# A nanobody against a bacterial MIP18 family-like domain

A glutamate on a short helix marks this site, offering a binder both a negative charge and a backbone to hydrogen-bond with. Around it lie a loop and a second helix bearing valine and isoleucine. The target is a bacterial MIP18 family-like domain-containing protein, and the binder is a 123-residue nanobody.

Target: MDAIMKKKLQSVLERVKDPETNLAISELGLVERFRYHPAQNKLSVFLNPVRPGKVCCSIISSLLLSSTLKDLMNELHKEFPDLYLERAQ

Starting nanobody: QVQLQESGGGLVQAGGSLRLSCAASGQTGSLRAMGWFRQAPGKEREFVALIFLPVGKTYYADSVQGRFTISRDNAETTVYLQMNSLKPEDTAVYYCAALPAGARISEESFAYWGQGTQVTVSS

Modelled complex:
Amino acid sequence: MDAIMKKKLQSVLERVKDPETNLAISELGLVERFRYHPAQNKLSVFLNPVRPGKVCCSIISSLLLSSTLKDLMNELHKEFPDLYLERAQ
Amino acid sequence: QVQLQESGGGLVQAGGSLRLSCAASGQTGSLRAMGWFRQAPGKEREFVALIFLPVGKTYYADSVQGRFTISRDNAETTVYLQMNSLKPEDTAVYYCAALPAGARISEESFAYWGQGTQVTVSS
């Protein structure tokens, strides 16, 4: 994954915001990592795992039920219209 | 730069209620969130409740959902934890903590911590 792609991904994480908190995806910790698959022209989005007793996980569980995940996937599609996007978990 | 002072801990019978308070002082305008964590002897510290500032959105650990309520006063940086239907499993030292603006939401990002207040729930 090249430096331009990494910058675009980070930009998406910073501009997509949850309307209930007004915090960006990068601040909420919804996404653990991305994986680019050049042979399949595919981008995999890994979400942070939910673990009991952790503050991040109560927030992530709420976000999975909201429109915010859909907003993220839509913005990734706009940034990378030629990639197949996959939610991996 | 931010000091947190807890109060309201004590001994209570199972099924009872307690209200914890956390007063924040100093540069409190830079806080993104305040919350409560707890630690029982021999266990890891665990998340209890969080409130984002200024919007007031709240989150709770599954173990306290529906029994505990986090709130704040409108004009002050005092945060409350109303604890109802208390169980012996709720026995712990309860810590107030504050998250600075710009910090990612993780336990490690809470920069300010109170001294802790003991809550003991007898059977």

All structures here are generated by a model, and all binding effects are predicted from them, not measured. Numbering is sequential along each chain, with no antibody scheme.

At the start, the nanobody's Arg32 and Ile105 engage that glutamate, Glu27. CDR2 meets the target's Glu20 and Thr21, while framework phenylalanines rest on the target's Val55. Each trial is compared with the baseline, the best design so far.

## CDR2 and the rim of the site

Trial 1 changes the nanobody's Phe52 to Ile, Val55 to Leu and Arg104 to Asn, and predicted binding is stronger. Phe52 lay against the target's Thr21, Leu23 and Ile59, whereas Ile52 keeps only Thr21, and nearby Ile105 loses the target's Leu28. The longer Leu55 settles onto Thr21, which valine only grazed, and residue 104 stays marginal. The trial cannot divide the credit, and all three mutations enter the baseline.

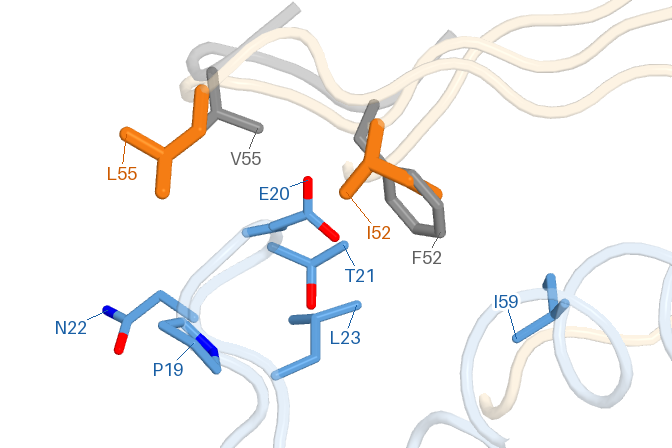
Phe52 to Ile and Val55 to Leu by the target's Thr21 and Leu23, with old side chains gray, new ones orange and target residues blue. Here and below, any dashes link polar atoms that lie close in one sampled model; a bond that most other predictions lack is treated as absent in the text.

Trial 2 combines Lys57 to Asn, Tyr59 to Val, Ile105 to Tyr and Glu107 to Gln. Predicted binding is far weaker, with no reliable pose. Lys57 and Glu107 formed salt bridges with the target's Glu20 and Lys54, which neutral amides cannot reproduce. Both residues covering the target's Ile59 also change, so several causes are plausible.

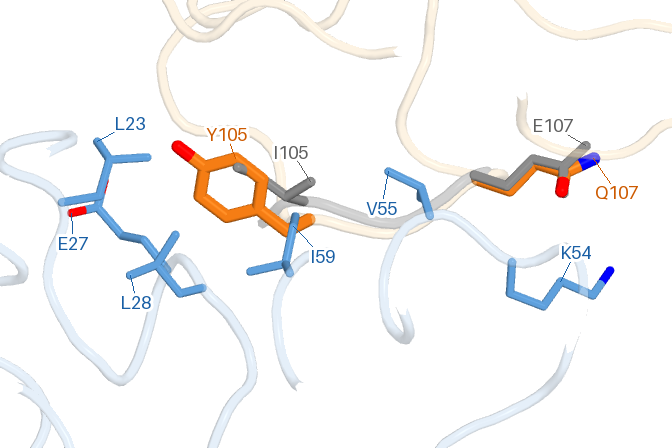
Ile105 to Tyr and Glu107 to Gln, overlaid on the earlier pose near the target's Glu27, Lys54 and Ile59.

Trial 3, Asn104 to Leu, leaves predicted binding essentially unchanged. Asparagine skims the target's Ser26 and Glu27, and leucine merely extends that light touch to Leu28 and Gly29. There seems to be little here for a hydrophobic side chain to bury, and Asn104 stays.

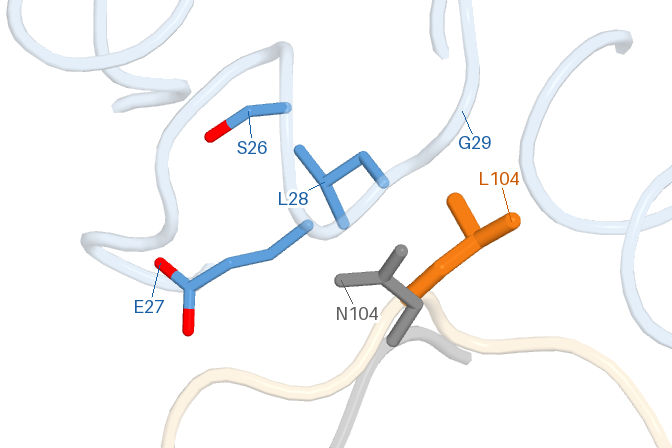
Asn104 to Leu beside the target's Ser26 through Gly29.

## CDR1 and CDR2 around the target's Leu23

In trial 4, Arg32 to Leu makes predicted binding much weaker, and the model cannot place the nanobody with confidence. Arginine rested on the target's Leu23 and formed a salt bridge with Glu27. Leucine is shorter and uncharged, which suggests that reach or positive charge matters beside this acidic residue.

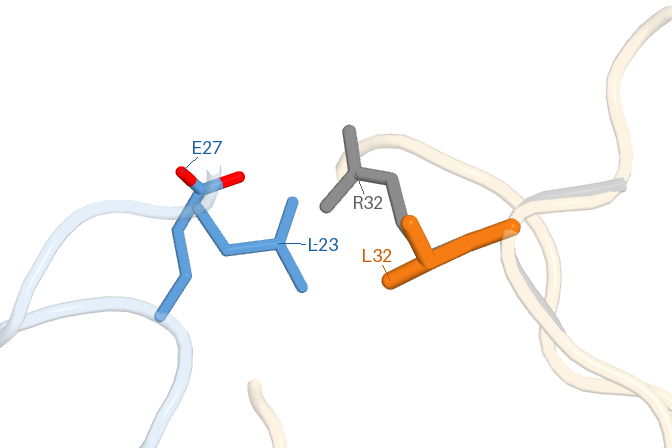
Arg32 to Leu, overlaid on the earlier pose by the target's Leu23 and Glu27.

Trial 5 brings Ile52 to Lys, Tyr59 to Leu and Asn104 to His. Predicted binding is again far weaker, without a dependable pose. Ile52 sat on the target's Thr21, and Tyr59 spanned Thr21, Ser58, Ile59 and Ser62. Burying a charge or removing that broad ring could each be costly.

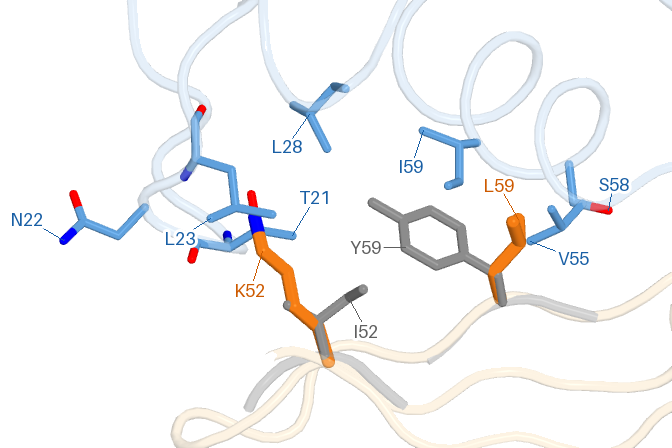
Tyr59 to Leu and Ile52 to Lys, overlaid on the earlier pose near the target's Thr21, Ser58 and Ile59.

## CDR3 between the two helices

Trial 6 shortens Glu107 to Asp, and predicted binding is stronger. The salt bridge to the target's Lys54 gives way to packing against Lys54 and Val55, with a hydrogen bond to the Val55 backbone. The nanobody's Leu50 and Ile105 also reach that valine, although Phe47 leaves the target's Ser58. The shorter acid may let the surfaces sit closer, and Asp107 joins the baseline.

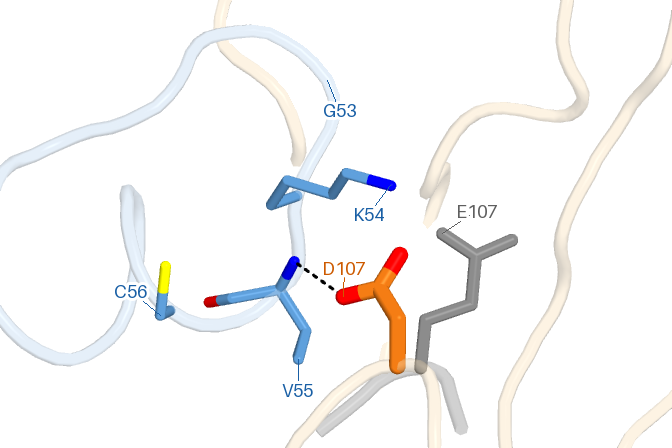
Glu107 to Asp beside the target's Lys54 and Val55.

With Ile52 to Phe, Leu99 to Ser and Ile105 to Leu, trial 7 gives far weaker predicted binding and no trustworthy pose. Ile105 fitted among the target's Leu23, Val55 and Ile59, where leucine's different branching may be awkward. Leu99 had no lasting target contact, so any effect there is probably on the loop's own shape.

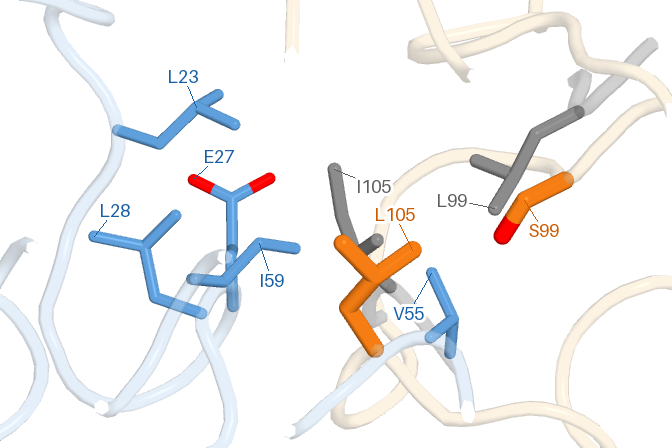
Ile105 to Leu and Leu99 to Ser, with the target's Leu23, Val55 and Ile59.

Trial 8 tries Ile52 to Val, Asn104 to Glu and Asp107 to Glu. Binding is predicted to be much weaker, and the pose is unresolved. The trial reverses the gain at 107 and trims the side chain on the target's Thr21. It also puts an acid where Asn104 now hydrogen-bonds to the target's Ser26 backbone and leans on Glu27, inviting repulsion.

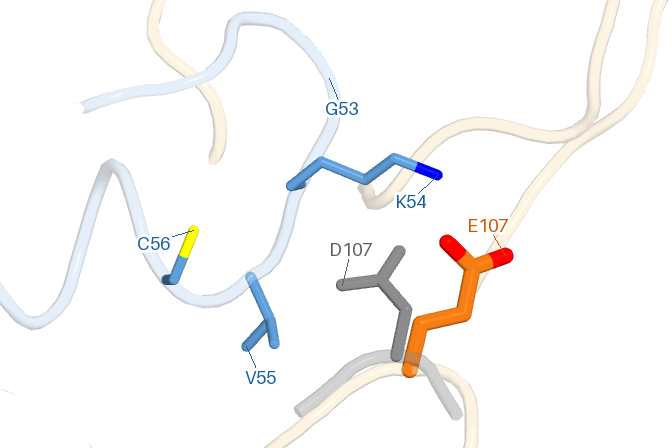
Asp107 to Glu, overlaid on the earlier pose near the target's Lys54 and Val55.

For trial 9, Ile52 to Phe, Ala103 to Tyr and Asn104 to Arg, predicted binding is weaker. Phenylalanine regains the target's Leu23 and Ile59, but Arg104 lacks the bond to Ser26, and residue 103 remains out of steady contact. Asp107 forms a salt bridge with the target's Lys54 while it and Leu50 leave Val55. Wider contact in one place may be costing fit in another.

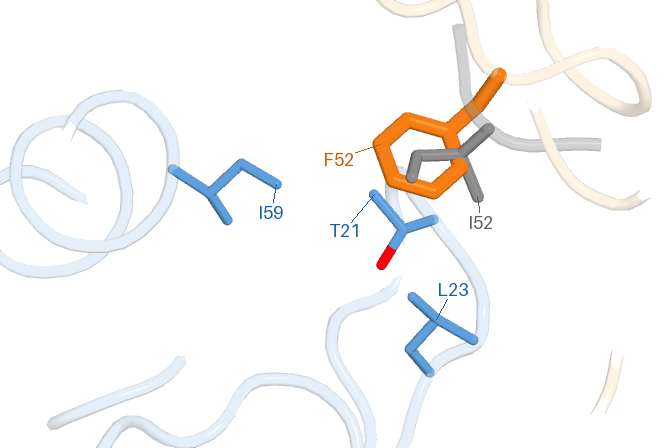
Ile52 to Phe against the target's Thr21, Leu23 and Ile59.

Trial 10 introduces Arg32 to His, Tyr59 to Gly, Asn104 to Asp and Ile105 to Arg. Predicted binding is far weaker, and no convincing pose emerges. Histidine is a poor substitute in the salt bridge to the target's Glu27, and aspartate may repel that residue. Glycine would uncover the target's Ile59, while Arg105 would bring charge into a hydrophobic patch.

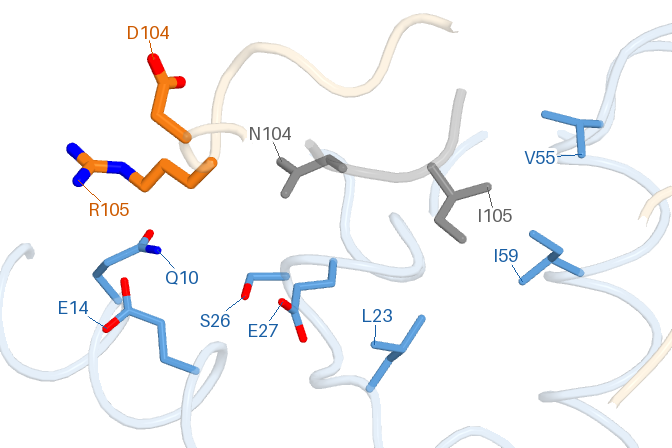
Ile105 to Arg and Asn104 to Asp, overlaid on the earlier pose near the target's Ser26, Glu27 and Ile59.

## The patch around the target's Val55 and Ile59

Trial 11 makes Leu50 to Tyr, Tyr59 to Leu and Asn104 to Gly, giving weaker predicted binding. Tyr50 keeps leucine's contact with the target's Val55 and adds hydrogen bonds to its backbone and to Ser58. However, Leu59 misses the target's Ser62, and Gly104 loses Ser26. The backbone bonds from the nanobody's Tyr60 to Ser58 and from Ile105 to Glu27 also disappear, perhaps outweighing the gains.

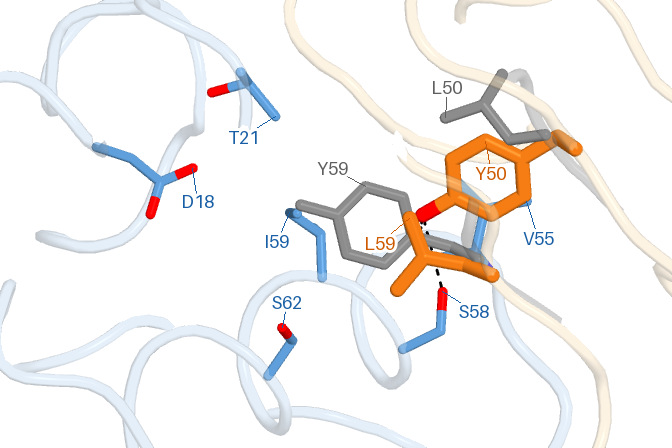
Tyr59 to Leu and Leu50 to Tyr along the target's Val55, Ser58, Ile59 and Ser62.

Trial 12 combines Arg32 to Lys, Ala33 to Val, Ala103 to Gly and Ile105 to Val, and predicted binding is stronger. Val105 keeps the backbone bond to the target's Glu27 and contact with Ile59, exchanging Leu23 and Val55 for Leu28. Lys32 holds the target's Leu23 without the salt bridge, so that bridge is not essential. Val33 and Gly103 now brush Leu23 and Glu27, respectively.

Elsewhere, the nanobody's Leu55 spreads onto the target's Glu20 and Asn22, and Phe37 gains Val55, while Phe47 loses Gly53 and Lys54. The interface seems to resettle, with no mutation individually creditable. All four are carried forward.

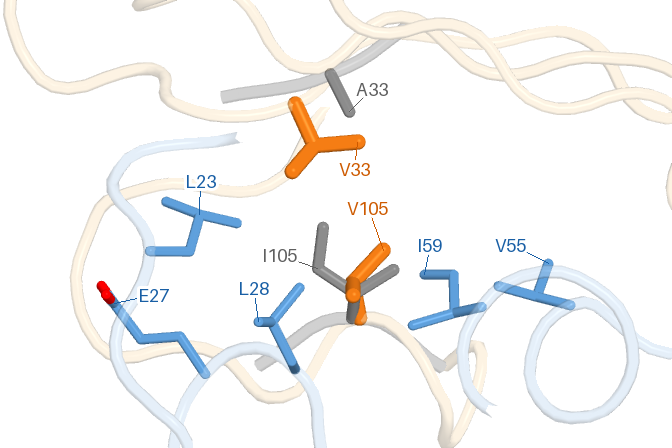
Ile105 to Val and Ala33 to Val near the target's Leu23, Glu27, Leu28 and Ile59.

## The Thr21 loop and the edge of CDR3

Trial 13 changes the nanobody's Val33 to Pro, Leu55 to Val and Val105 to Leu. Predicted binding is much weaker, with no credible pose. Proline may distort CDR1, valine has less reach toward the target's Thr21 loop, and leucine may crowd the target's Leu28 and Ile59.

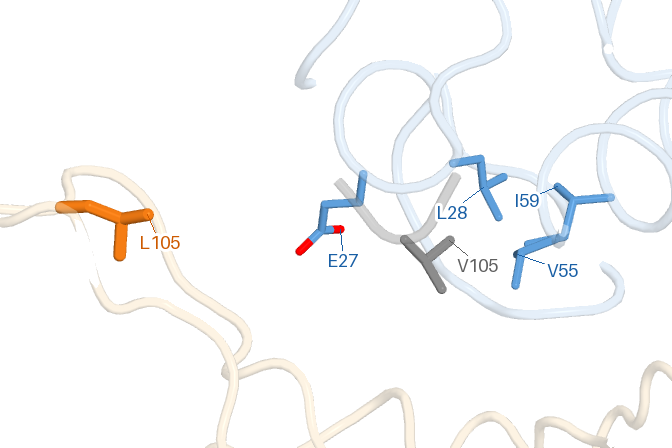
Val105 to Leu, overlaid on the earlier pose by the target's Glu27, Leu28 and Ile59.

Trial 14 makes Leu55 to Val alone, and predicted binding is far weaker. Leucine covered the target's Glu20, Thr21 and Asn22, but valine reaches only Thr21. A new salt bridge from the nanobody's Glu108 to the target's Lys54 does not compensate. This isolates the value of leucine and suggests it contributed in trial 1.

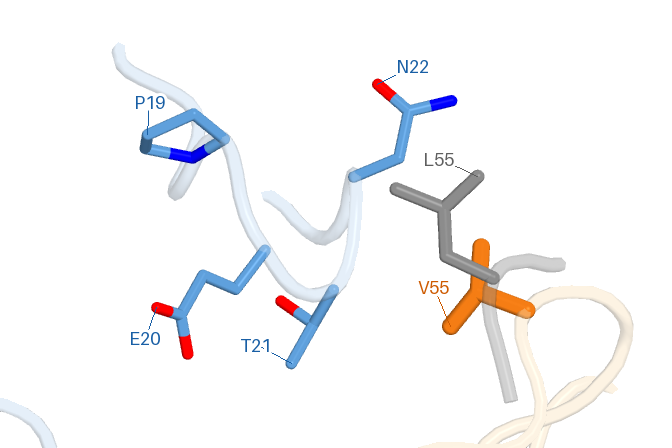
The nanobody's Leu55 to Val against the target's Glu20, Thr21 and Asn22.

In trial 15, Ile52 to Phe, Gly103 to Tyr and Ser106 to Thr yield much weaker predicted binding. Phe52 adds the target's Leu28 and Ile59, while Tyr103, like glycine, only grazes Glu27. Residue 106 stays against the target's Cys56 but trades a hydrogen bond to the Leu28 backbone for one to Asn48. That trade may matter, as may Phe37 losing the target's Val55.

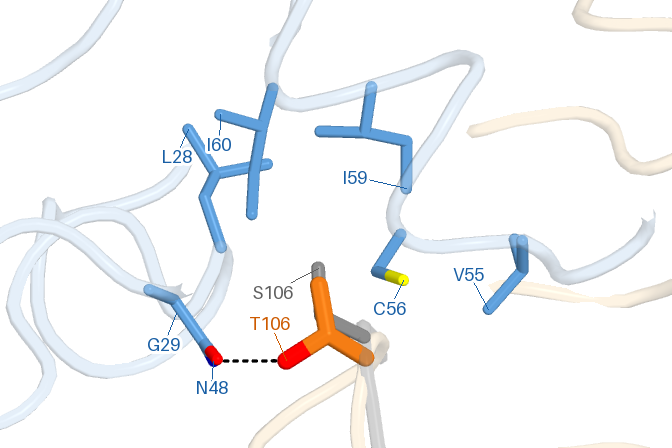
Ser106 to Thr among the target's Leu28, Asn48 and Cys56.

Trial 16, with Val33 to Thr, Pro54 to Val and Leu55 to Tyr, also gives far weaker predicted binding. Thr33 and Tyr55 touch the same target residues as before, and Val54 loses only faint contact with the target's Thr21 and Asn22. The contacts do not explain so large a drop, though removing proline could loosen CDR2.

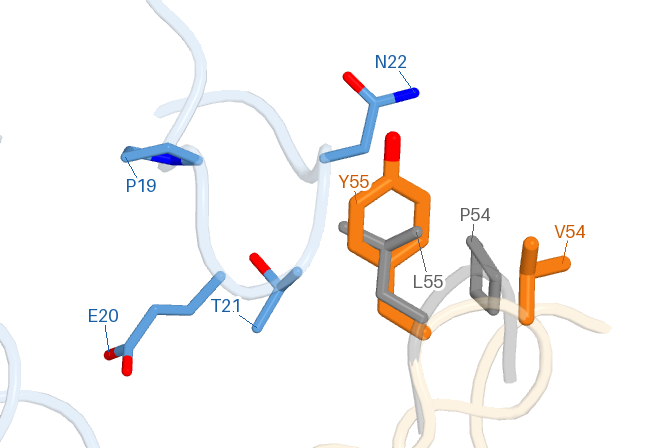
Leu55 to Tyr and Pro54 to Val beside the target's Pro19 through Asn22.

Ser106 to Arg is the sole mutation in trial 17, and predicted binding is far weaker. Serine bonded to the target's Leu28 backbone and nestled against Cys56, whereas arginine only skims Asn48 and Val55. The neighboring Val105 loses the target's Leu28, and Glu108 loses Lys54 and its bond to the Val55 backbone. Arginine appears too large here, disturbing the surrounding loop.

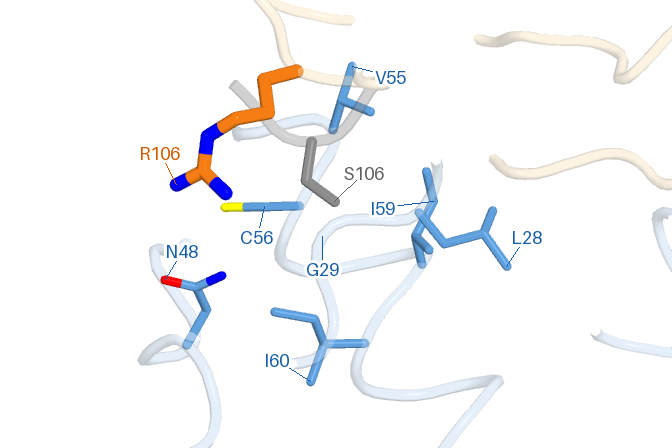
Ser106 to Arg near the target's Leu28, Asn48, Val55 and Cys56.

## Along the target's Ser58 and Glu27

Trial 18 applies Leu50 to Val, Tyr59 to Val and Gly102 to His. Predicted binding is much weaker, and the placement is uncertain. The valines shorten side chains that reached the target's Val55, Ser58 and Ile59. Gly102 bonded to the target's Glu27 through its backbone, an arrangement that may leave no room for histidine.

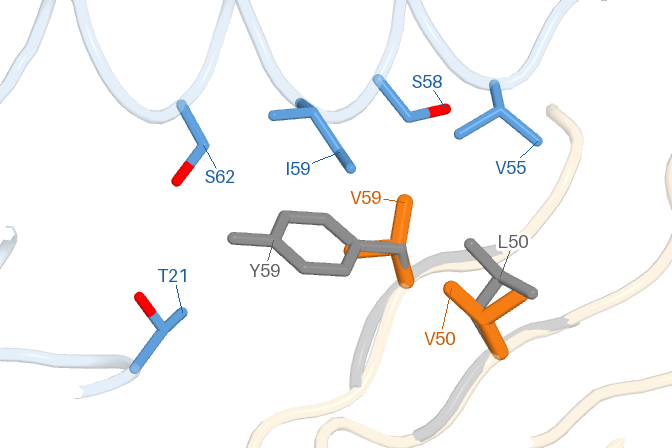
Tyr59 to Val and Leu50 to Val, overlaid on the earlier pose near the target's Val55, Ser58 and Ile59.

Trial 19 combines Tyr59 to Ser, Gly103 to Arg, Asn104 to Arg and Glu108 to Thr, and predicted binding is far weaker. The pose shifts, leaving Ser59 with only a light touch on the target's Ser58 and Ile59. Thr108 gives up the target's Lys54 and Val55, and Ser106 loses its bond to Leu28. Arg104 meets the target's Gly29, but neither arginine forms a salt bridge with Glu27.

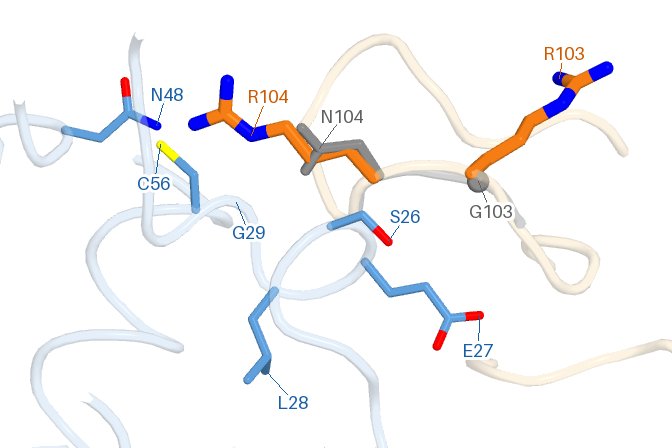
Asn104 to Arg and Gly103 to Arg beside the target's Ser26 through Gly29.

## What this target wants

The best design comes from trial 12 and retains the mutations of trials 1 and 6. Its modelled interface is confident, and its predicted binding is far stronger than at the start.

Final nanobody: QVQLQESGGGLVQAGGSLRLSCAASGQTGSLKVMGWFRQAPGKEREFVALIILPLGKTYYADSVQGRFTISRDNAETTVYLQMNSLKPEDTAVYYCAALPAGGNVSDESFAYWGQGTQVTVSS

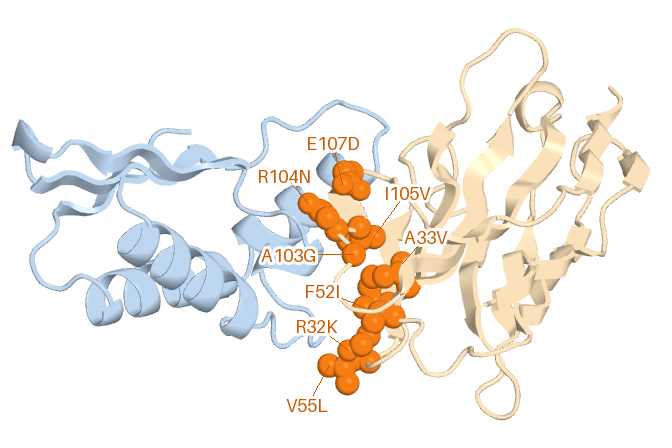
The final complex, with the target pale blue, the nanobody pale orange and side chains that differ from the start as orange spheres.

The predictions favor hydrophobic cover for the target's Val55, supplied by the nanobody's Phe37, Phe47 and Leu50, and for Ile59, supplied by Tyr59 and Val105. Along the target's Thr21 loop, they favor leucine at nanobody position 55, alongside Ile52 and a Lys57 paired with the target's Glu20. Position 32 appears to need a long, positive side chain over the target's Leu23.

In CDR3, the favored residues are mostly compact. Gly102 and Val105 use their backbones to bond with the target's Glu27, and Ser106 bonds to the Leu28 backbone. Aspartate is preferred to glutamate at 107, although Glu108 holds the target's Lys54 and Val55 in the final model.

The clearest things to avoid, each predicted to weaken binding on its own, are leucine at nanobody position 32, valine at 55 and arginine at 106. Replacing Tyr59, restoring Phe52, enlarging residue 103 and placing an acid at 104 also look unfavorable, though these were only tried alongside other mutations.